Student: The target is the divalent-cation tolerance protein CutA from unclassified Candidatus Peregrinibacteria.

Target sequence: MEQLFYITTKNKAEAKKIGRVLVKEKLATCINCWGGVDSVYWWKGKIEETKEGVLLVKTTEQLKRAVVKRIKELHSYEEPSIIGL

Starting minibinder: MTKEEKIERLLSLFKTYEELYKEFLELDDKPNADFAFALMDKAQKALKALKENGDDEEVDEEIEKLLKIMENIMLLMIEEVRESKNEEEISSN

Predicted structure:
Amino acid sequence: MEQLFYITTKNKAEAKKIGRVLVKEKLATCINCWGGVDSVYWWKGKIEETKEGVLLVKTTEQLKRAVVKRIKELHSYEEPSIIGL
Amino acid sequence: MTKEEKIERLLSLFKTYEELYKEFLELDDKPNADFAFALMDKAQKALKALKENGDDEEVDEEIEKLLKIMENIMLLMIEEVRESKNEEEISSN
């Protein structure tokens, strides 16, 4: 009956943006989002950090395909990681 | 990873999500309580699938992927509970 999706986004702000659209359009009953794991590395003599966002979506089996389609439309990555749980 | 290790990790996930569910209810965080409850159910269904189809390579791979994702979500939720409790303590003091 219910379907969960786990999505990685560019950052927390993108996770929030996508999540809000899904709820506003009644494609998700609720969402949660977090800032992701920090990636720390050297680049051109400086320490660089990147933070991906995590979006967790709760929806229905009936809406699961519409949710995936909508996430792909909104996501900044061309091939986003969208994993059904 | 062995079947026994997967069972142990899924049981640990179930127990941890049960505690998170109770914690989020106490914090009056209904969205996260609902997520924790749904993830408890997912862990239980994964245990059933493992017991019924544990020799199936596709089921085995799906459960390993699920474990990693659910453990990552668990860690994010544990930190969120800790942050919420710190905020309550500061406000109360």

Tutor: Every structure and binding effect we discuss is computed rather than measured.

Student: In the first step, what do the binder replacements K42F and E80V do?

Tutor: Predicted binding is weaker. On binder helix 2, K42 hydrogen-bonds to the backbone of target L85; on helix 3, E80 hydrogen-bonds to target W34. The nonpolar replacements still touch those partners but cannot form the bonds. Either change could be responsible, and the starting design remains the incumbent, our best so far.

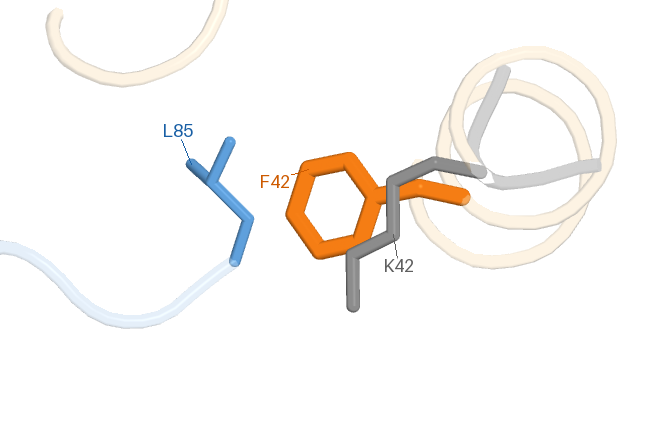
K42F beside target L85, with the old side chain gray, the new one orange and target residues blue. The close-ups each come from a single predicted structure, whose polar contacts are dashed; the text follows the consensus of the predictions, so the two can differ.

Student: What about F35I with L39A, both on helix 2?

Tutor: The predicted effect is strongly negative, and no reliable binding arrangement emerges. In the incumbent, F35 lies against target L4, C30, I31, N32, L56, V57 and K58, while L39 also meets target L4. Shrinking both probably removes too much hydrophobic surface from this patch of strands.

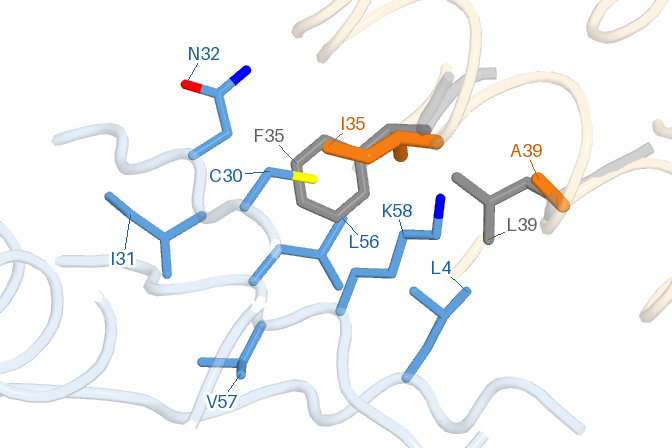
F35I and L39A with target L4, C30, I31, N32, L56, V57 and K58.

Student: How do D34W and K65W fare?

Tutor: They give weaker predicted binding. Binder position 34 only grazes target K58 before and after, and position 65 rests on target I83 either way. The large rings find no new partners, though that alone doesn't explain the decline.

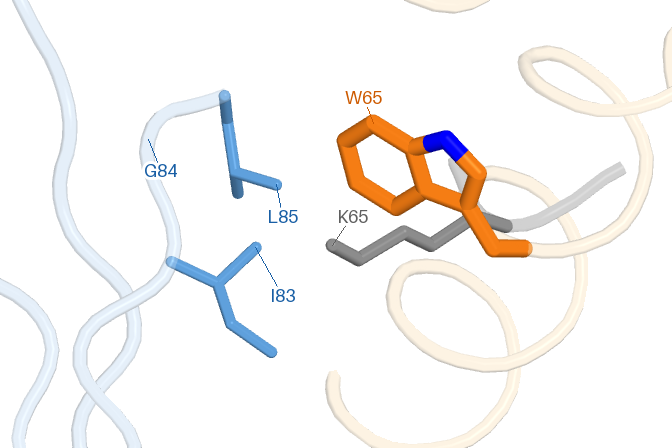
K65W near target I83, G84 and L85.

Student: And K45R with L66K?

Tutor: The predicted effect is positive, making this the new incumbent. R45, on helix 2, brushes target M1, where the lysine had no stable partner. On helix 3, K66 settles against target L85, which the leucine hardly reached; lysine's long carbon chain may suit that distance. Binder K42 also gains contact with target L4 and a bond to the target E2 backbone, although a few contacts elsewhere lapse.

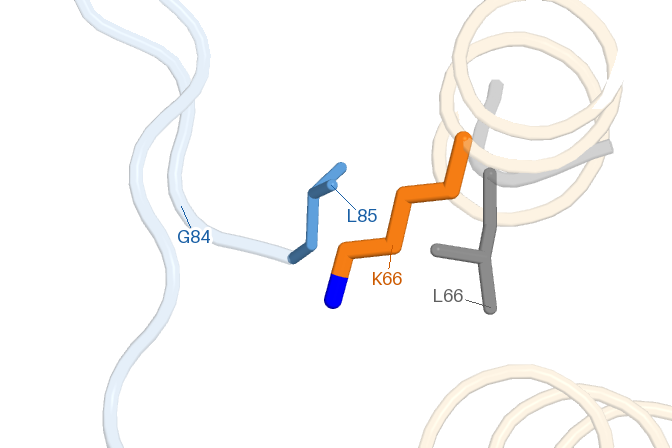
L66K beside target G84 and L85.

Student: What happens with F35Y and K66L?

Tutor: Predicted binding is much weaker. Y35 keeps the ring contacts and adds hydrogen bonds to the backbone of target C30, I31, L56 and K58. But L66 draws away from target L85, and binder A38 and K42 lose target L4. Leucine at 66 is compatible with the starting interface, so I suspect the hydroxyl also crowds the ring's site, despite the added bonds.

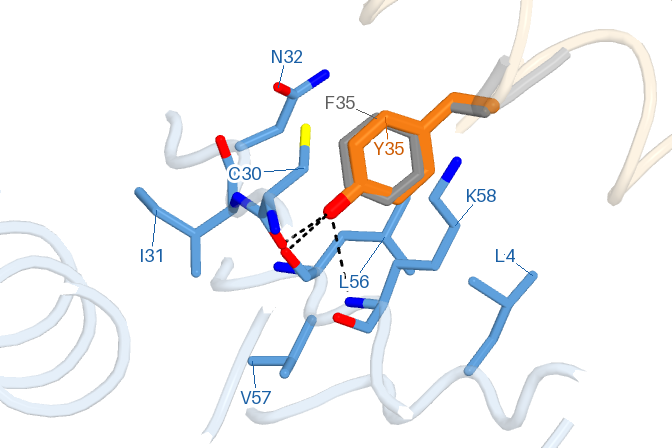
F35Y among target L4, C30, I31, N32, L56, V57 and K58.

Student: Suppose we combine T16A, L47E, L50V and L76P.

Tutor: That has a large negative predicted effect. The first three positions, on helices 1 and 2, have no lasting target contact, though they could matter for folding. L76 leans on target W34, and proline loses that contact. Proline also disrupts helical hydrogen bonding, which may explain why nearby binder N72 and E80 lose their bonds to target Y6 and W34.

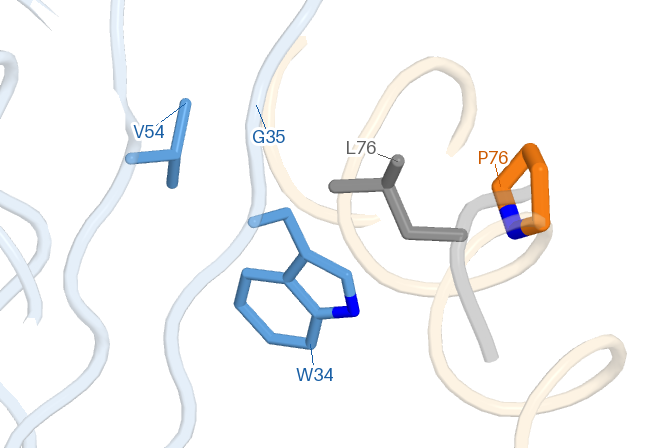
L76P near target W34, G35 and V54.

Student: What comes of R45F with K65W?

Tutor: Predicted binding weakens, so the incumbent stays. F45 makes fuller contact with target M1 than arginine does, and W65 keeps target I83. The contacts offer no clear cause, but both variants containing K65W fall behind, which casts suspicion on its bulk.

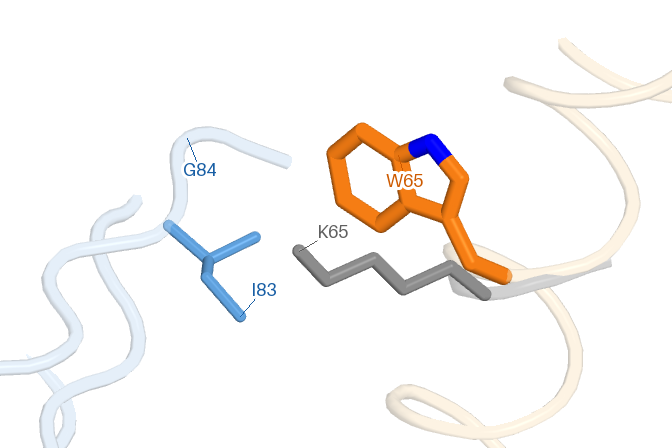
K65W beside target I83 and G84.

Student: How about L39F, K42E, L76F and E80F together?

Tutor: The predicted effect is sharply negative. F39 extends beyond target L4 to L56 and L85, and F76 retains target W34. However, E42 loses lysine's backbone bonds to target E2 and L85, and F80 loses touch with the target. A negative charge near target E2 may add repulsion, but the four contributions cannot be separated.

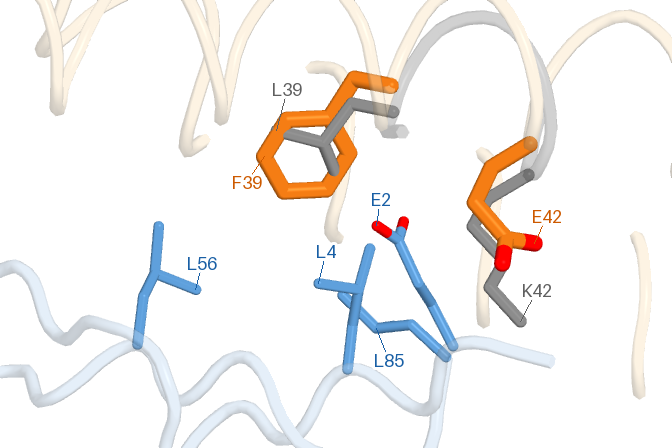
L39F and K42E with target E2, L4, L56 and L85.

Student: What do P31K and E80D do?

Tutor: They strengthen predicted binding, and both carry forward. P31, on helix 2, has no stable target contact. Lysine there lies along target C30 and hydrogen-bonds to target N32 and the I31 backbone. The shorter D80 preserves the bond to target W34, while binder M77 regains contact with that ring. K31's new interactions are a plausible cause, though D80 may contribute.

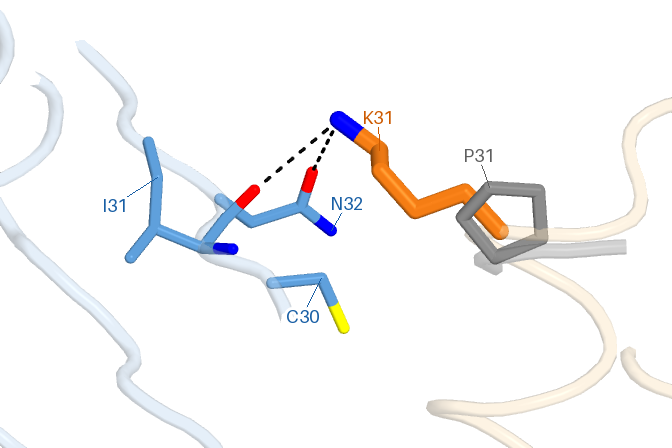
P31K beside target C30, I31 and N32.

Student: From that incumbent, what about K31Q, D34S, K42A and L76P?

Tutor: Predicted binding becomes far weaker. Q31 keeps only the bond to the target I31 backbone. Binder D34, which in this incumbent forms a salt bridge with target K58, gives way to a serine that hydrogen-bonds to it. A42 retains only target L85, and P76 again loses target W34. The proline is a recurring suspect among several losses.

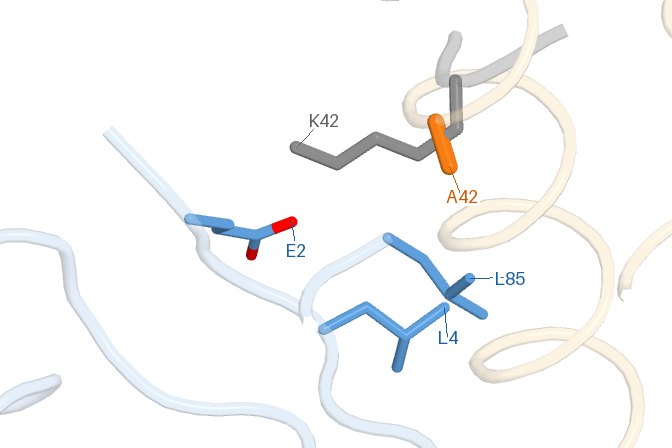
K42A with target E2, L4 and L85.

Student: And D34A with K65L?

Tutor: The predicted effect is about neutral, so neither is kept. A34 gives up the salt bridge to target K58 but also removes a negative charge near target E2, and these may offset each other. L65 touches target I83 just as lysine does. Neither original charge appears essential.

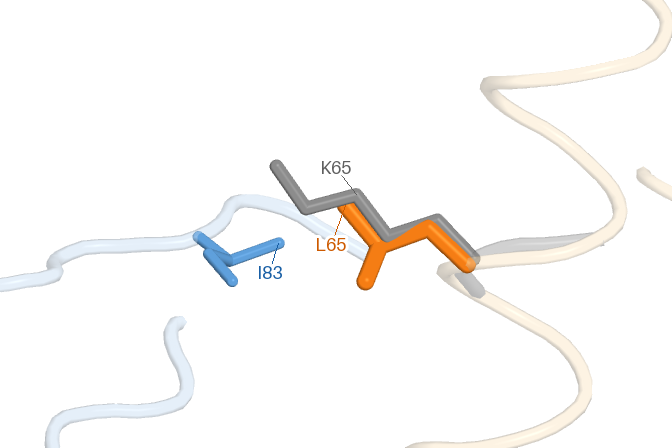
K65L beside target I83.

Student: Where do R45L and I69L leave us?

Tutor: With essentially unchanged predicted binding and the same incumbent. L45 loses arginine's contact with target M1. On helix 3, L69 covers the same target residues as isoleucine, Y6, I83 and L85, and binder M70 picks up target L85. This suggests that the M1 contact and the exact branching at 69 matter little.

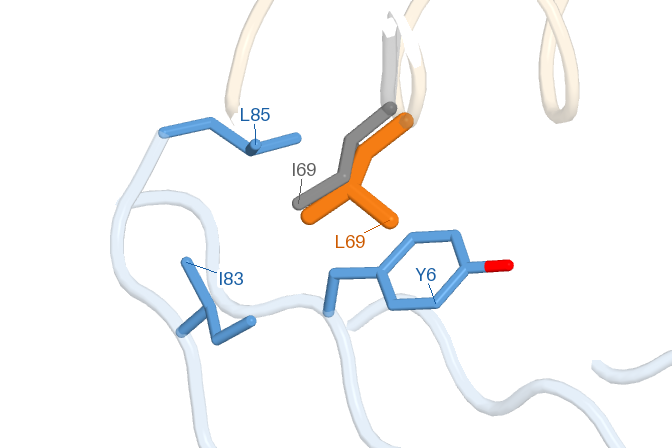
I69L with target Y6, I83 and L85.

Student: What is the result of K31D and I73A?

Tutor: A strongly negative predicted effect, with no dependable placement of the binder. Aspartate is shorter than K31 and oppositely charged, so it is unlikely to reproduce the bonds to target I31 and N32. Alanine removes most of the helix 3 side chain that covers target Y6 and L56. Both helices probably lose support at once.

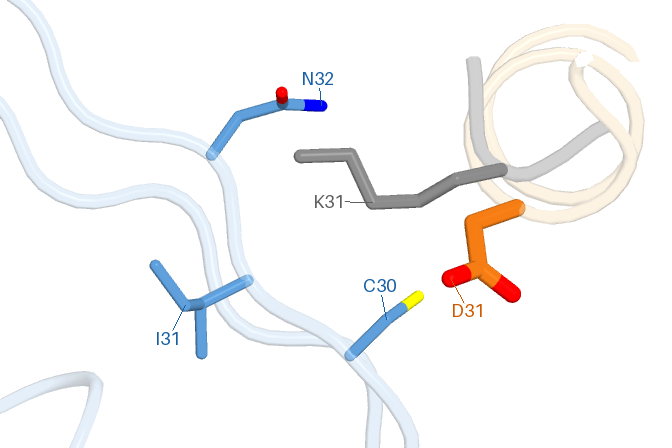
K31D near target C30, I31 and N32.

Student: How does I73M with D80Y compare?

Tutor: Its predicted binding is much weaker. M73 still meets target Y6 and L56, whereas Y80 loses the hydrogen bond to target W34 and finds nothing in exchange. That loss is the visible difference, but flexible methionine may also fit less snugly than branched isoleucine.

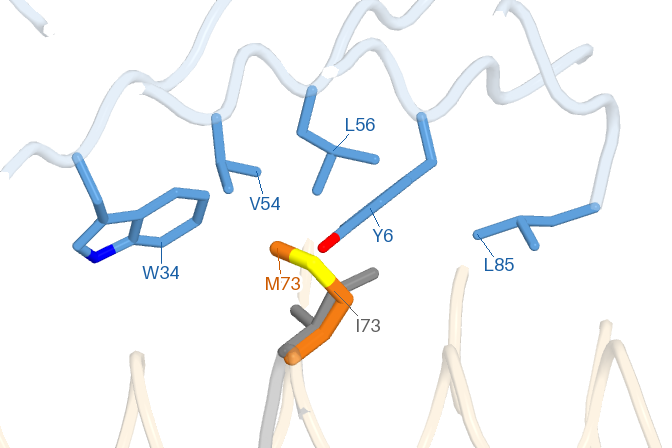
I73M with target Y6, W34, V54, L56 and L85.

Student: What about K31M and M77Q?

Tutor: Here the predicted effect is heavily negative. M31 still lies against target C30 but lacks the amino group that bonds to target I31 and N32. On helix 3, Q77 keeps methionine's contact with target W34 and adds a bond to target N32, while contacts around target I83 rearrange. Length alone seems insufficient at 31, although a polar residue at 77 could also be costly.

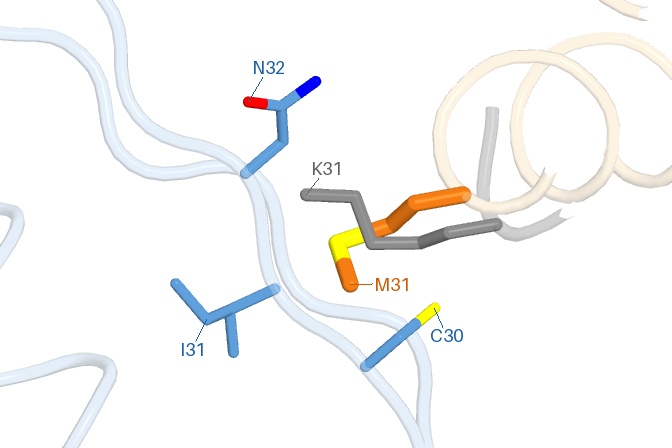
K31M beside target C30, I31 and N32.

Student: And K66T with L76V?

Tutor: Far weaker binding is predicted. T66 no longer reaches target L85, and binder K42 loses target E2 and L4. V76 still touches target W34. Both replacements are shorter and branch close to the backbone, a shape helices tend to disfavor, so reach and helix stability may both suffer.

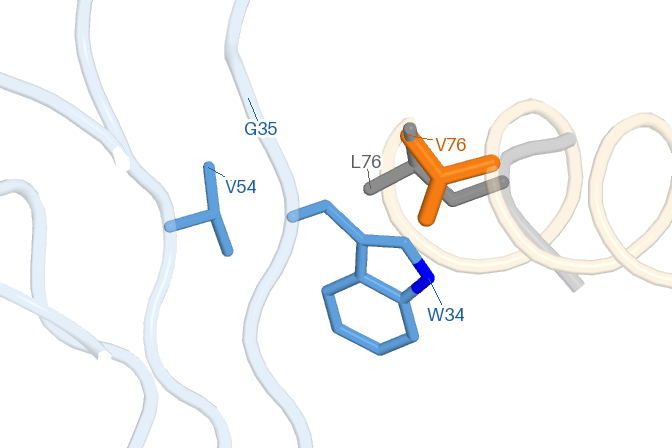
L76V near target W34, G35 and V54.

Student: What follows from F35Y, L39K, K42E and I73H?

Tutor: The predicted effect is severely negative, and the complex has no trustworthy arrangement. In the incumbent, F35, L39 and I73 form a hydrophobic surface over target L4, Y6 and L56. All three become more polar, while the charge at 42 reverses near target E2. Burying those groups is probably unfavorable.

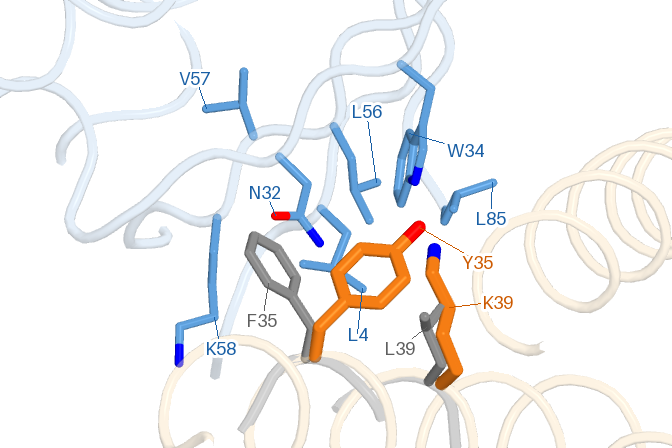
F35Y and L39K laid onto the earlier design's pose, with target L4, N32, W34, L56, V57, K58 and L85.

Student: How do L39F and L76F do as a pair?

Tutor: Predicted binding is weaker. Compared with the leucines, F39 adds target L56 and L85, and F76 adds target V54. Meanwhile, binder K42 loses its bond to target E2 and R45 loses target M1. The larger rings may displace their neighbors, so touching more residues need not mean fitting better.

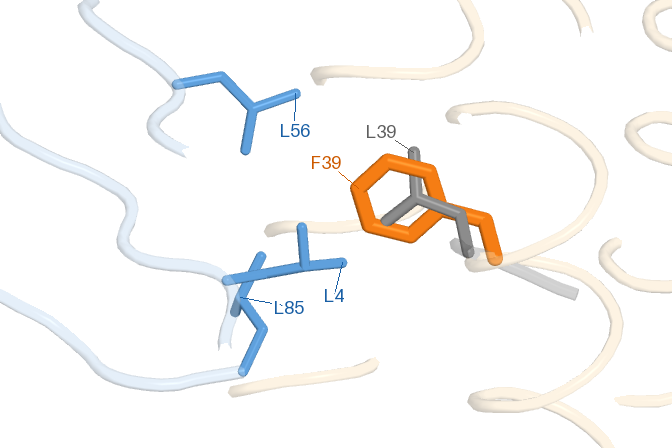
L39F with target L4, L56 and L85.

Student: What about N32L, K42V, E62S and I69A?

Tutor: The predicted effect is positive, and all four are kept. Binder L32 trades a hydrogen bond with target N32 for packing against it. V42 keeps target L85 without lysine's backbone bonds, so those bonds appear dispensable here. Position 62 stays out of contact, and A69 retains target Y6 but gives up I83 and L85. Binder K31 now also rests against target N32, and L76 reaches target V54. Smaller side chains may let the helices seat better, but no single replacement can take the credit.

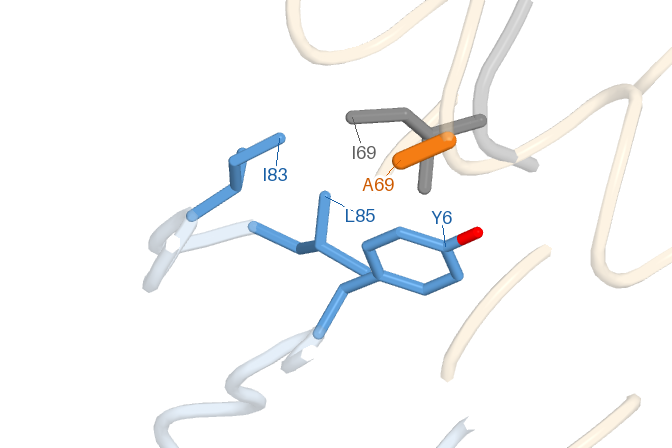
I69A with target Y6, I83 and L85.

Student: Which design is best overall?

Tutor: That one, with a confidently modelled interface and much stronger predicted binding than the start. It carries P31K, N32L, K42V, K45R, E62S, L66K, I69A and E80D.

Final sequence: MTKEEKIERLLSLFKTYEELYKEFLELDDKKLADFAFALMDVAQRALKALKENGDDEEVDESIEKKLKAMENIMLLMIEDVRESKNEEEISSN

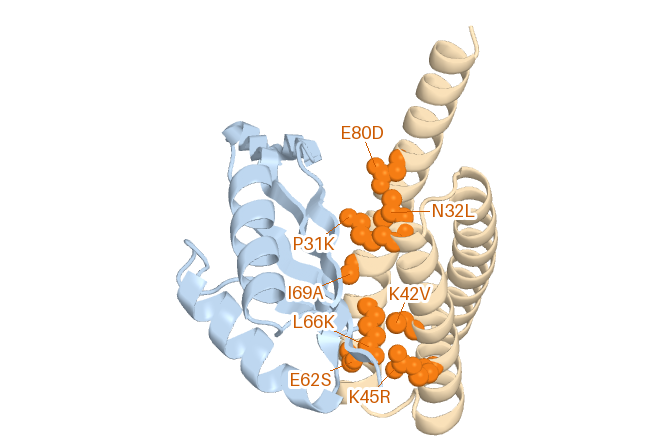
The final complex, with the target pale blue, the binder pale orange and side chains that differ from the start as orange spheres.

Student: So what does this target want from a binder?

Tutor: The predictions favor two helices laid across its strands, though the evidence comes from combined replacements. On helix 2, they favor phenylalanine at 35 against target C30, I31, N32, L56 and K58, with A38 and L39 covering target L4. Lysine at 31 supplies both reach and hydrogen bonding to target I31 and N32, with L32 alongside.

On helix 3, they favor isoleucine at 73 over target Y6 and L56, and N72 bonding to target Y6. Around target W34, they favor L76, M77 and a hydrogen-bonding acid at 80. Target L85 is met by a long lysine at 66 and valine at 42, while binder positions 34, 45, 65 and 69 allow some variation.

They disfavor shrinking the hydrophobic core at 35, 39 and 73 or making it polar, as well as proline at 76 and glutamate at 42. Added aromatic bulk at 39, 65, 76 or 80 also accompanies weaker predicted binding, even where it brings new contacts.